The target is a PD(D/E)XK endonuclease domain-containing protein from Rhodobacterales.

Target sequence: MVKDYKRYRVAQMGESLVVAELGRNGIVATSFSGNLPEADIVATCDGKTLLLQVKTMSGTSTHVKAEDLLDIELDFPKQTVTPKPALGNPDLIFVYVQLGDNLAGVKFYILTQLQLQEIIFDGYKNYLDKNDGERPRNKESKHASISIDQLANFEGNWDLIKERLGMPLDQT

Starting binder sequence: GDDDDDDDDDEDDEEIFKIVFKLMRELIARLARRIASDDDGSASSRFTRRVLAEAEELLREFEREDQ

Structure prediction before any mutation:
């Protein structure tokens, strides 16, 4: 029995929540049933499409694969880090889903891959700088995570998706 | 917060699964209520029915695996 099986089901729940919430915002969306490496959801409005990737958090933080966004060079016991100069789709939209005890408690954080890269780079660089270019314990670790504090400015940012799809924003 | 270098949170998986089951049932109930009140054949209504069908299928898969 594969331990990652539960994580796959948690990811499917996050995708269902995003699709349903997009619908509440007037946006038609479809989850890919296949294994597309670039996106989980296609959102569409009036002939325009937007690709979304969903990351589900059961708590206040989740793992991020730093090497998807950063170039990390090991020179033991130090590391150097730079943002990757070319991302496959820098405009890819990430939706982080923070699960709650009920539907009303679920929160969504919406940002671009470039914004995500900036957050992860800043956190990783700051962590190294605090310890003279070294990870404090395992010197070869490339571990990174993202927290709701780092995502706070993106909570409920459905307007990013609406703007990219050419939809009118709320007038209230 | 501070990142840990090498931590794994394996103990959260069971609690996460309980939350997922609860949220899926709540989502299904909310979608069903929207259909019962707004079933007018519109594109929005058809989309809601599709999302409900997908959520119900996913819950059946979860329940089958939890045997």
């Amino acid at each position: 029995m594969v331990k990652d099986y539960k994580r796959y089901r948690v990811a499917q729940m996050g995708e269902s929540l995003v699709v349903a919430e997009l619908g509440r915002n007037g946006i038609v969306a479809t989850s890919f049933s296949g294994n597309l490496p670039e996106a989980d959801i296609v959102a569409t409005c009036d002939g325009k499409t937007l690709l979304l990737q969903v990351k589900t958090m059961s708590g206040t933080s989740t793992h991020v694969k730093a090497e998807d966004l950063l170039d990390i060079e090991l020179d033991f016991p130090k590391q150097t880090v730079t943002p990757k100069p070319a991302l496959g789709n820098p405009d890819l939209i990430f939706v982080y889903v923070q699960l709650g005890d009920n539907l009303a408690g679920v929160k969504f954080y919406i940002l671009t891959q470039l914004q995500l890269q900036e957050i992860i780079f800043d956190g990783y660089k700051n962590y190294l700088d605090k310890n003279d270019g070294e990870r404090p314990r395992n010197k070869e670790s490339k571990h990174a995570s993202i927290s709701i504090d780092q995502l706070a400015n993106f909570e409920g940012n459905w307007d990013l998706i609406k703007e990219r799809l050419g939809m009118p924003l709320d007038q209230t | 917060g501070d990142d840990d270098d090498d931590d794994d949170d394996d103990e959260d998986d069971e609690e996460i699964f309980k939350i997922v089951f609860k949220l899926m049932r709540e989502l299904i109930a909310r979608l069903a209520r929207r259909i019962a009140s707004d079933d007018d054949g519109s594109a929005s209504s058809r989309f809601t029915r599709r999302v409900l069908a997908e959520a119900e299928e996913l819950l059946r898969e979860f329940e089958r695996e939890d045997q």

All structures and effects on binding described here come from computer prediction, not laboratory measurement.

Q: Binder L23 nestles among target M13, L99, N102, L103 and V106. Binder F47 covers target V19, G23, V28 and A29, and binder E65 pairs with target Y5 and R9. Do L23->E, F47->R and E65->F compromise predicted recognition?

A: Yes, severely. The model cannot place this variant reliably, and the starting design remains the current lead. Charges in two largely nonpolar patches are a likely cause, though the lost acid at 65 may contribute.

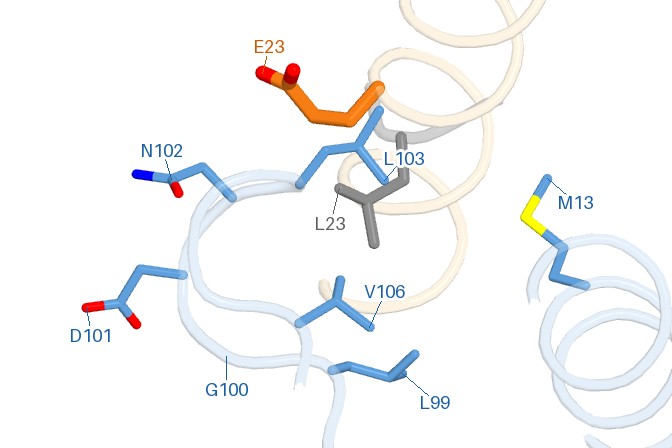
L23->E beside target M13, L99, L103 and V106, with the old side chain gray, the new one orange and target residues blue. In every panel, a dashed line is a polar contact in that particular model; the text counts only contacts that most of the models share.

Q: Binder R30 rests against target L103, near the like-charged R24, while binder R34 only grazes target G23 and R24. Would R30->N with R34->Y count as affinity-maturing in the model?

A: No, predicted affinity erodes sharply, and no dependable complex emerges. Asparagine eases the charge repulsion but may be too short to cover L103. The tyrosine's share is unknown.

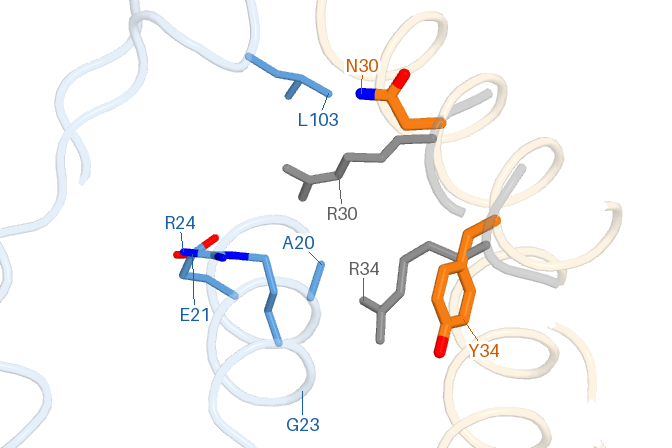
R30->N and R34->Y near target G23, R24 and L103.

Q: Binder D7 skims target H143, and binder V51 sits against target V19 and A20. Binder E14 and E65 form salt bridges with target K6 and R9, respectively. Is the D7->N, E14->K, V51->I, E65->K variant predicted to bind better than the current lead?

A: No, it is predicted to be much poorer, with no settled binding position. Both new lysines would face positive target residues, so attraction plausibly turns into repulsion.

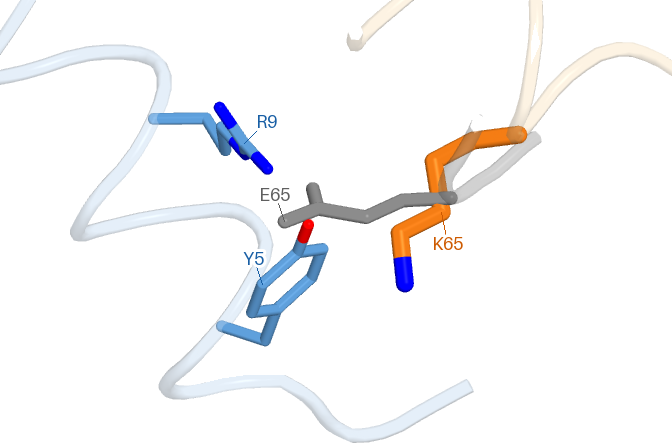
E65->K with target Y5 and R9.

Q: Binder F17 leans on target K6 and R9, and binder L27 on target S16, A20 and L103. Binder E26 hydrogen-bonds to the target's L103 backbone, while binder R34 brushes target R24. What should F17->I, E26->D, L27->R and R34->N do to predicted binding strength?

A: Probably weaken it greatly. The variant cannot be docked with confidence. Arginine seems ill suited to the mostly nonpolar site around 27, but the other substitutions could matter too.

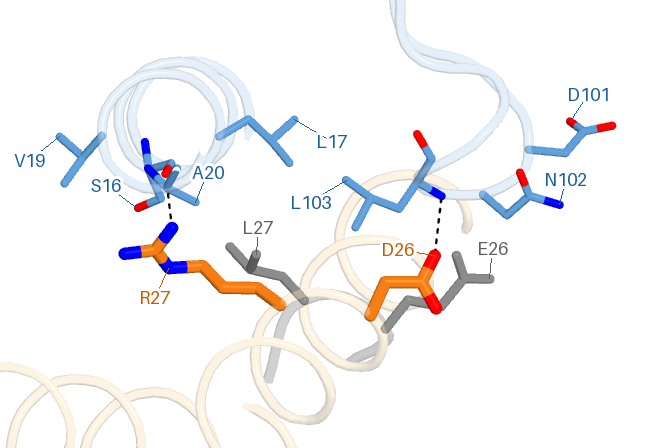
L27->R and E26->D near target S16, A20, N102 and L103.

Q: Binder E26 lies along target N102 and L103, binder R50 hydrogen-bonds to the target's A29 backbone, and binder E65 engages target Y5 and R9. Do E26->D, R50->I and E65->A compromise modelled recognition?

A: Yes, the predicted loss is large, and the binder's placement is uncertain. Aspartate may fall short of the L103 backbone, while isoleucine and alanine side chains cannot hydrogen-bond. No single loss can be blamed.

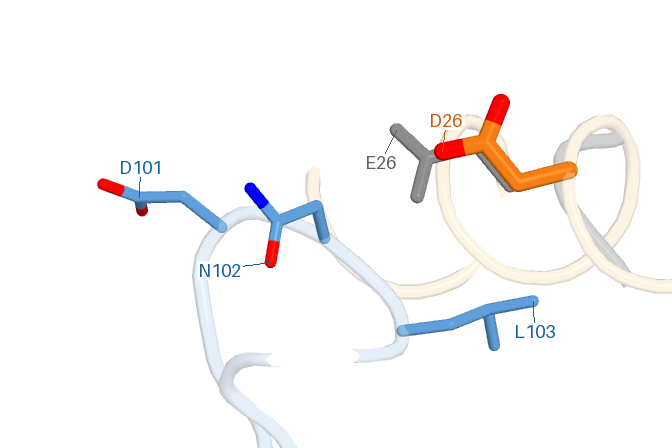
E26->D beside target D101, N102 and L103.

Q: Binder L23 fills the patch around target M13, L99 and V106, and binder R50 reaches the target's A29 backbone. Would L23->R with R50->T be expected to mature affinity?

A: No, computed affinity falls steeply, without a trustworthy structure. Both charges have now fared badly at 23, suggesting that the patch prefers a hydrophobic residue, although neither is tested alone.

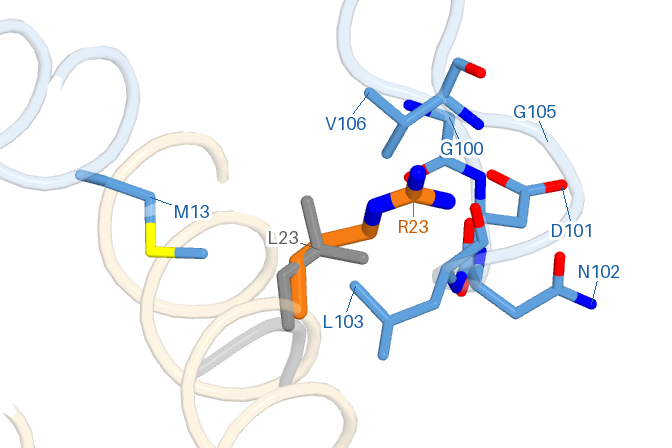
L23->R, with the variant laid onto the earlier design's pose, near target M13, N102, L103 and V106.

Q: In the binder's first helix, I16 contacts target V10 and S58, F17 contacts target K6 and R9, and L27 contacts target S16, A20 and L103. Does the model rate I16->N, F17->W and L27->F above the current lead?

A: No, it rates the variant far lower and finds no convincing fit. The larger rings may crowd the interface, and asparagine gives up nonpolar surface beside V10.

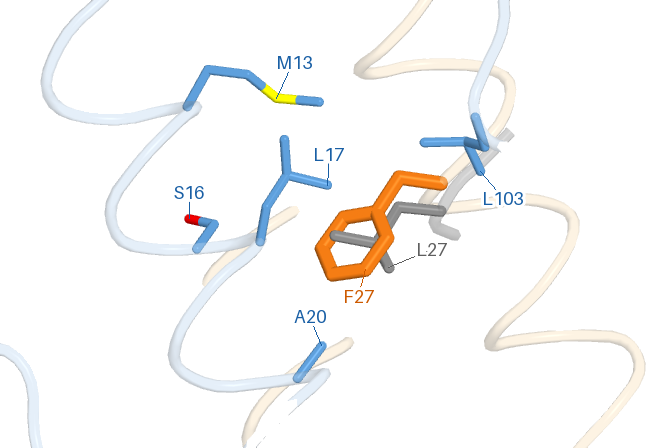
L27->F among target M13, S16, L17, A20 and L103.

Q: Binder G1 has no stable partner, while binder D5 forms a salt bridge with target R135 and hydrogen-bonds to the R137 and N138 backbone. Binder R30 touches target L103, and binder V51 target V19 and A20. How are G1->D, D5->V, R30->K and V51->Y expected to affect binding?

A: They probably weaken it, though the predicted drop is smaller than for the earlier variants. The docking is again unreliable. Valine cannot keep the aspartate's polar bonds, and tyrosine may be too bulky at 51.

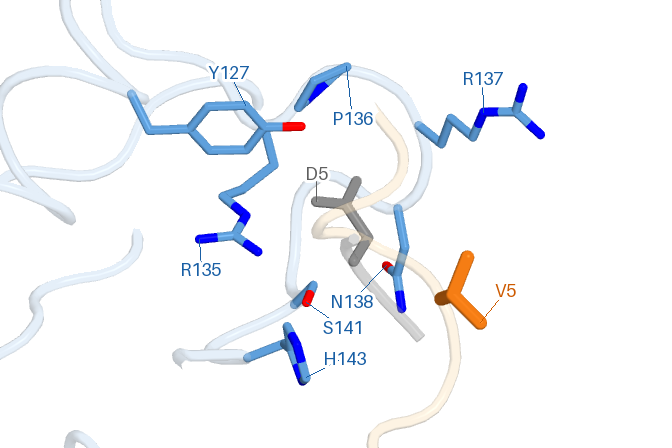
D5->V near target R135, P136, R137 and N138.

Q: Binder D4 lightly touches target R135 and H143. Binder I16 meets target V10 and S58, and binder V20 meets target V10 and M13. Is predicted recognition compromised by D4->T, I16->M and V20->W?

A: Yes, heavily, and no credible bound arrangement appears. Tryptophan is much larger than valine and could push the helix off the target, though its effect is not isolated.

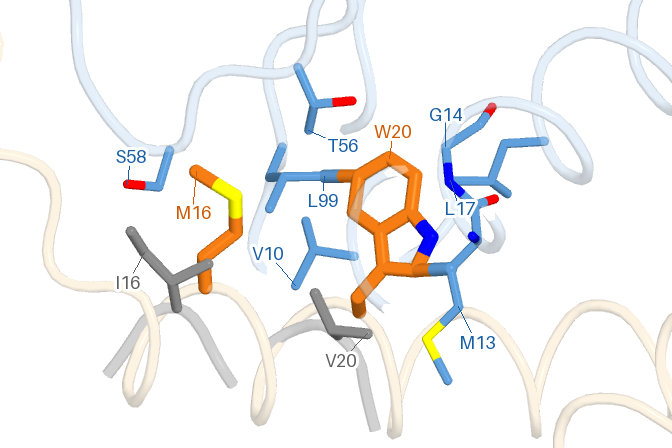
V20->W and I16->M near target V10, M13, S58 and L99.

Q: Binder D5 pairs with target R135. In the binder's first helix, I16 touches target V10 and S58, M24 touches target M13, and E26 bonds to the target's L103 backbone. Would D5->Q, I16->G, M24->T and E26->N be predicted to mature affinity?

A: No, modelled affinity erodes badly, leaving the complex ill defined. Glycine and threonine offer less nonpolar surface and favor helices less, which may compound the removal of two acids.

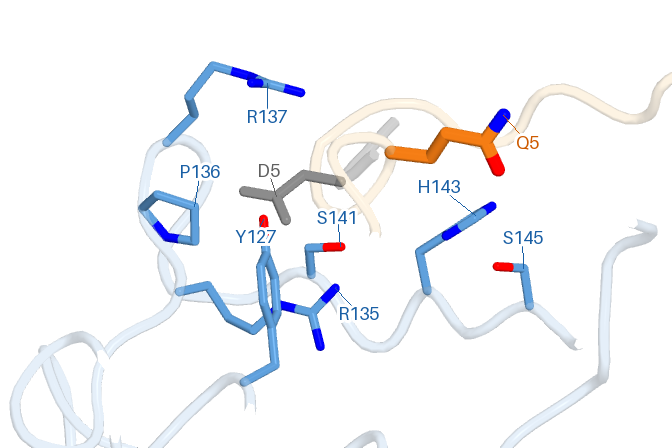
D5->Q near target R135, P136 and R137.

Q: In the binder's opening loop, D4 skims target R135 and H143, and E11 has no lasting contact. Binder E65 hydrogen-bonds to target Y5 and forms a salt bridge with R9. Is the D4->L, E11->R, E65->D variant the better binder in the model?

A: Yes, it is predicted to be better and becomes the current lead. Binder L4 grazes target Y127, and binder R11 hydrogen-bonds to the target's S58 backbone. Binder D65 loses the hydrogen bond but stays against target Y5 and paired with R9. Arginine's long reach may help anchor this very acidic loop, but the gain belongs to the whole set.

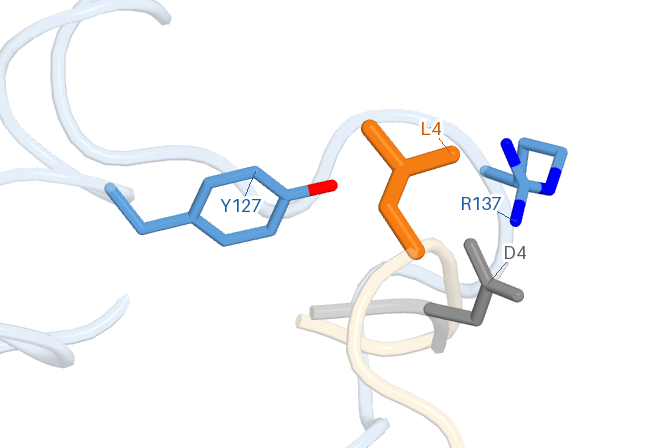
D4->L with target Y127 and R137.

Q: In the current lead, binder D7 rests on target H63 and binder V20 on target M13, while binder D10 and D40 have no steady partners. What would D7->Y, D10->E, V20->I and D40->P do to computed binding strength?

A: Probably strengthen it, and this variant takes over as the current lead. Binder I20 reaches target R9 and V10 as well as M13. Binder Y7 only brushes target S61, and binder E10 and P40 make no consistent contact. One extra methyl group at 20 plausibly fills space without tryptophan's bulk, although the other substitutions may help.

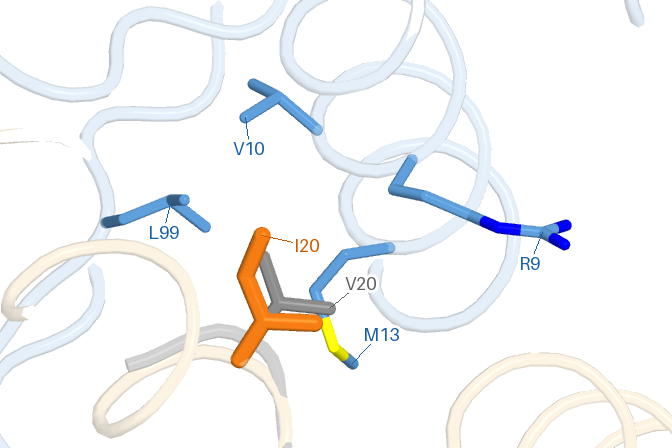
V20->I among target R9, V10, M13 and L99.

Q: Binder D3, in the opening loop, just touches target S141, and binder E54, in the second helix, has no regular partner. Do D3->G and E54->K compromise predicted recognition?

A: No, predicted recognition improves, and both substitutions are carried forward. The backbone of binder G3 hydrogen-bonds to target Y127, perhaps helped by glycine's flexibility, while binder K54 grazes target Q12. Binder E61 gains a hydrogen bond to target Y8, and binder F62 settles against Y8 and bonds through its backbone to target R9. Binder R50 releases target A29, and binder E61 and D65 lose their salt bridges to R9, so those particular bonds appear dispensable.

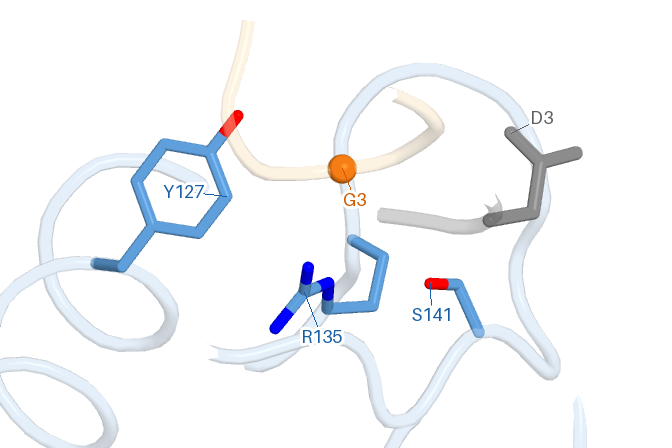
D3->G, with the old binder laid onto the new pose, near target Y127, R135 and S141.

Q: Binder R11 now forms a salt bridge with target D101, binder D12 has no fixed partner, and binder F62 lies against target Y8 and R9. Would R11->L, D12->L and F62->H mature predicted affinity?

A: No, it drops sharply in the model, and the current lead stands. Neither leucine finds a steady contact, and binder H62 merely skims target M13. The binder shifts: its D65 regains target R9, but its D13, I20 and L23 lose target K6, R9 and M13, respectively. Losing the salt bridge or the phenyl ring could each loosen the fit.

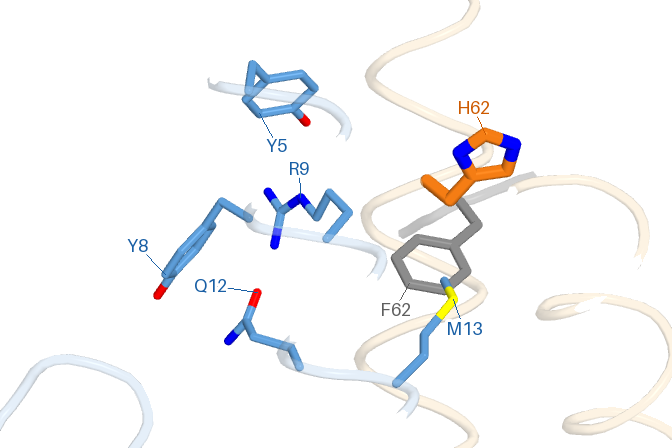
F62->H near target Y8, R9 and M13.

Q: Binder E10 brushes the target stretch from S58 to S61. Binder F17 leans on target K6 and R9, and binder I20 on target R9, V10 and M13. Is the E10->Q, F17->M, I20->L variant expected to outdo the current lead?

A: No, it is predicted to bind much more poorly. Binder Q10 grazes only target S58, and binder L20 keeps isoleucine's partners, but binder M17 hardly reaches target R9. Binder E61 and F62 lose target Y8, although binder D65 regains its salt bridge. A flat ring may suit the long stems of K6 and R9 better than methionine does, but the substitution at 17 is not isolated.

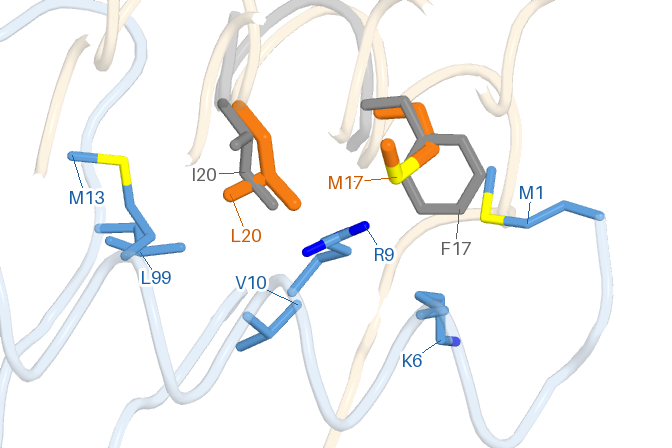
I20->L and F17->M near target K6, R9, V10 and M13.

Q: Binder R11 pairs with target D101, and binder D12 has no steady contact. With binder F62 retained, what should R11->L and D12->L do to modelled binding?

A: Probably weaken it greatly, so the pair is harmful even without F62->H. The binder's L11 and L12 backbones hydrogen-bond to target S58 and K6, respectively, and L12 touches target R7. Binder E10 and E61 gain salt bridges to target R7 and R9, and binder I16 meets target V10. These gains apparently cannot offset losing the D101 salt bridge and the hold of binder E61 and F62 on target Y8.

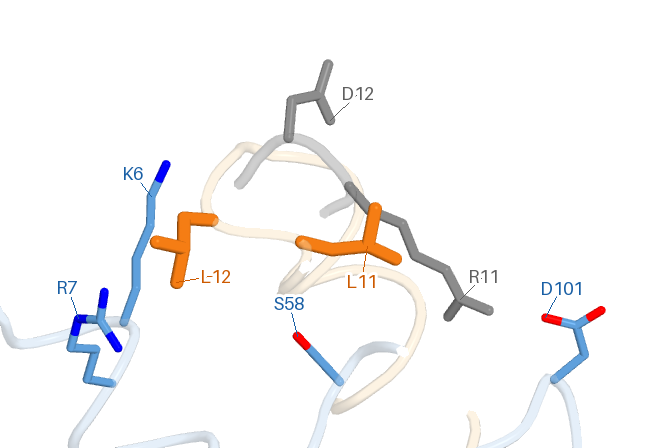
R11->L and D12->L near target K6, R7, S58 and D101.

The best design overall is the D3->G, E54->K variant, which also carries D4->L, D7->Y, D10->E, E11->R, V20->I, D40->P and E65->D. It is predicted to bind far better than the starting design, with a confidently modelled interface.

Final binder sequence: GDGLDDYDDERDDEEIFKIIFKLMRELIARLARRIASDDPGSASSRFTRRVLAKAEELLREFERDDQ

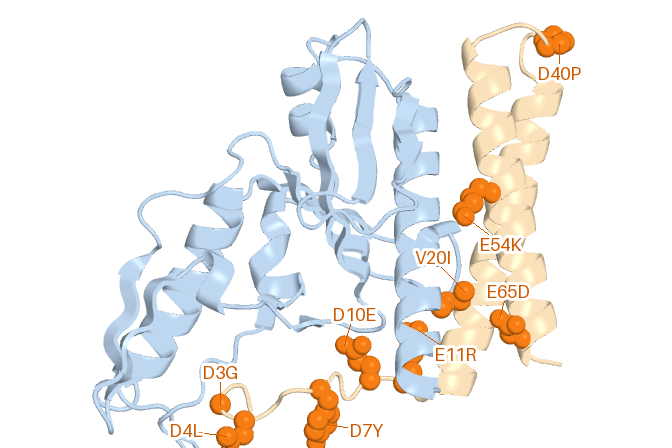
The whole final complex, with the target pale blue, the binder pale orange and side chains that differ from the start as orange spheres.

The predictions favor a hydrophobic core of closely fitting side chains. Binder I20, L23 and M24 surround target M13, while binder L27, F47 and V51 cover the surface around target V19 and A20. Phenylalanines at binder 17 and 62 lie against target K6, Y8 and R9.

Around that core, they favor binder acids facing target K6 and R9 (finally D13 and D66), arginine at 11 for target D101, and long polar residues at 26 and 30 beside target L103. In the opening loop, binder G3 and L4 meet target Y127 and R137.

They disfavor charges at binder 23, 27 and 47, large rings at 20, 27 and 51, lysines facing target K6 and R9, and paired leucines at 11 and 12. Since every variant combines substitutions, these preferences for individual positions remain inferences.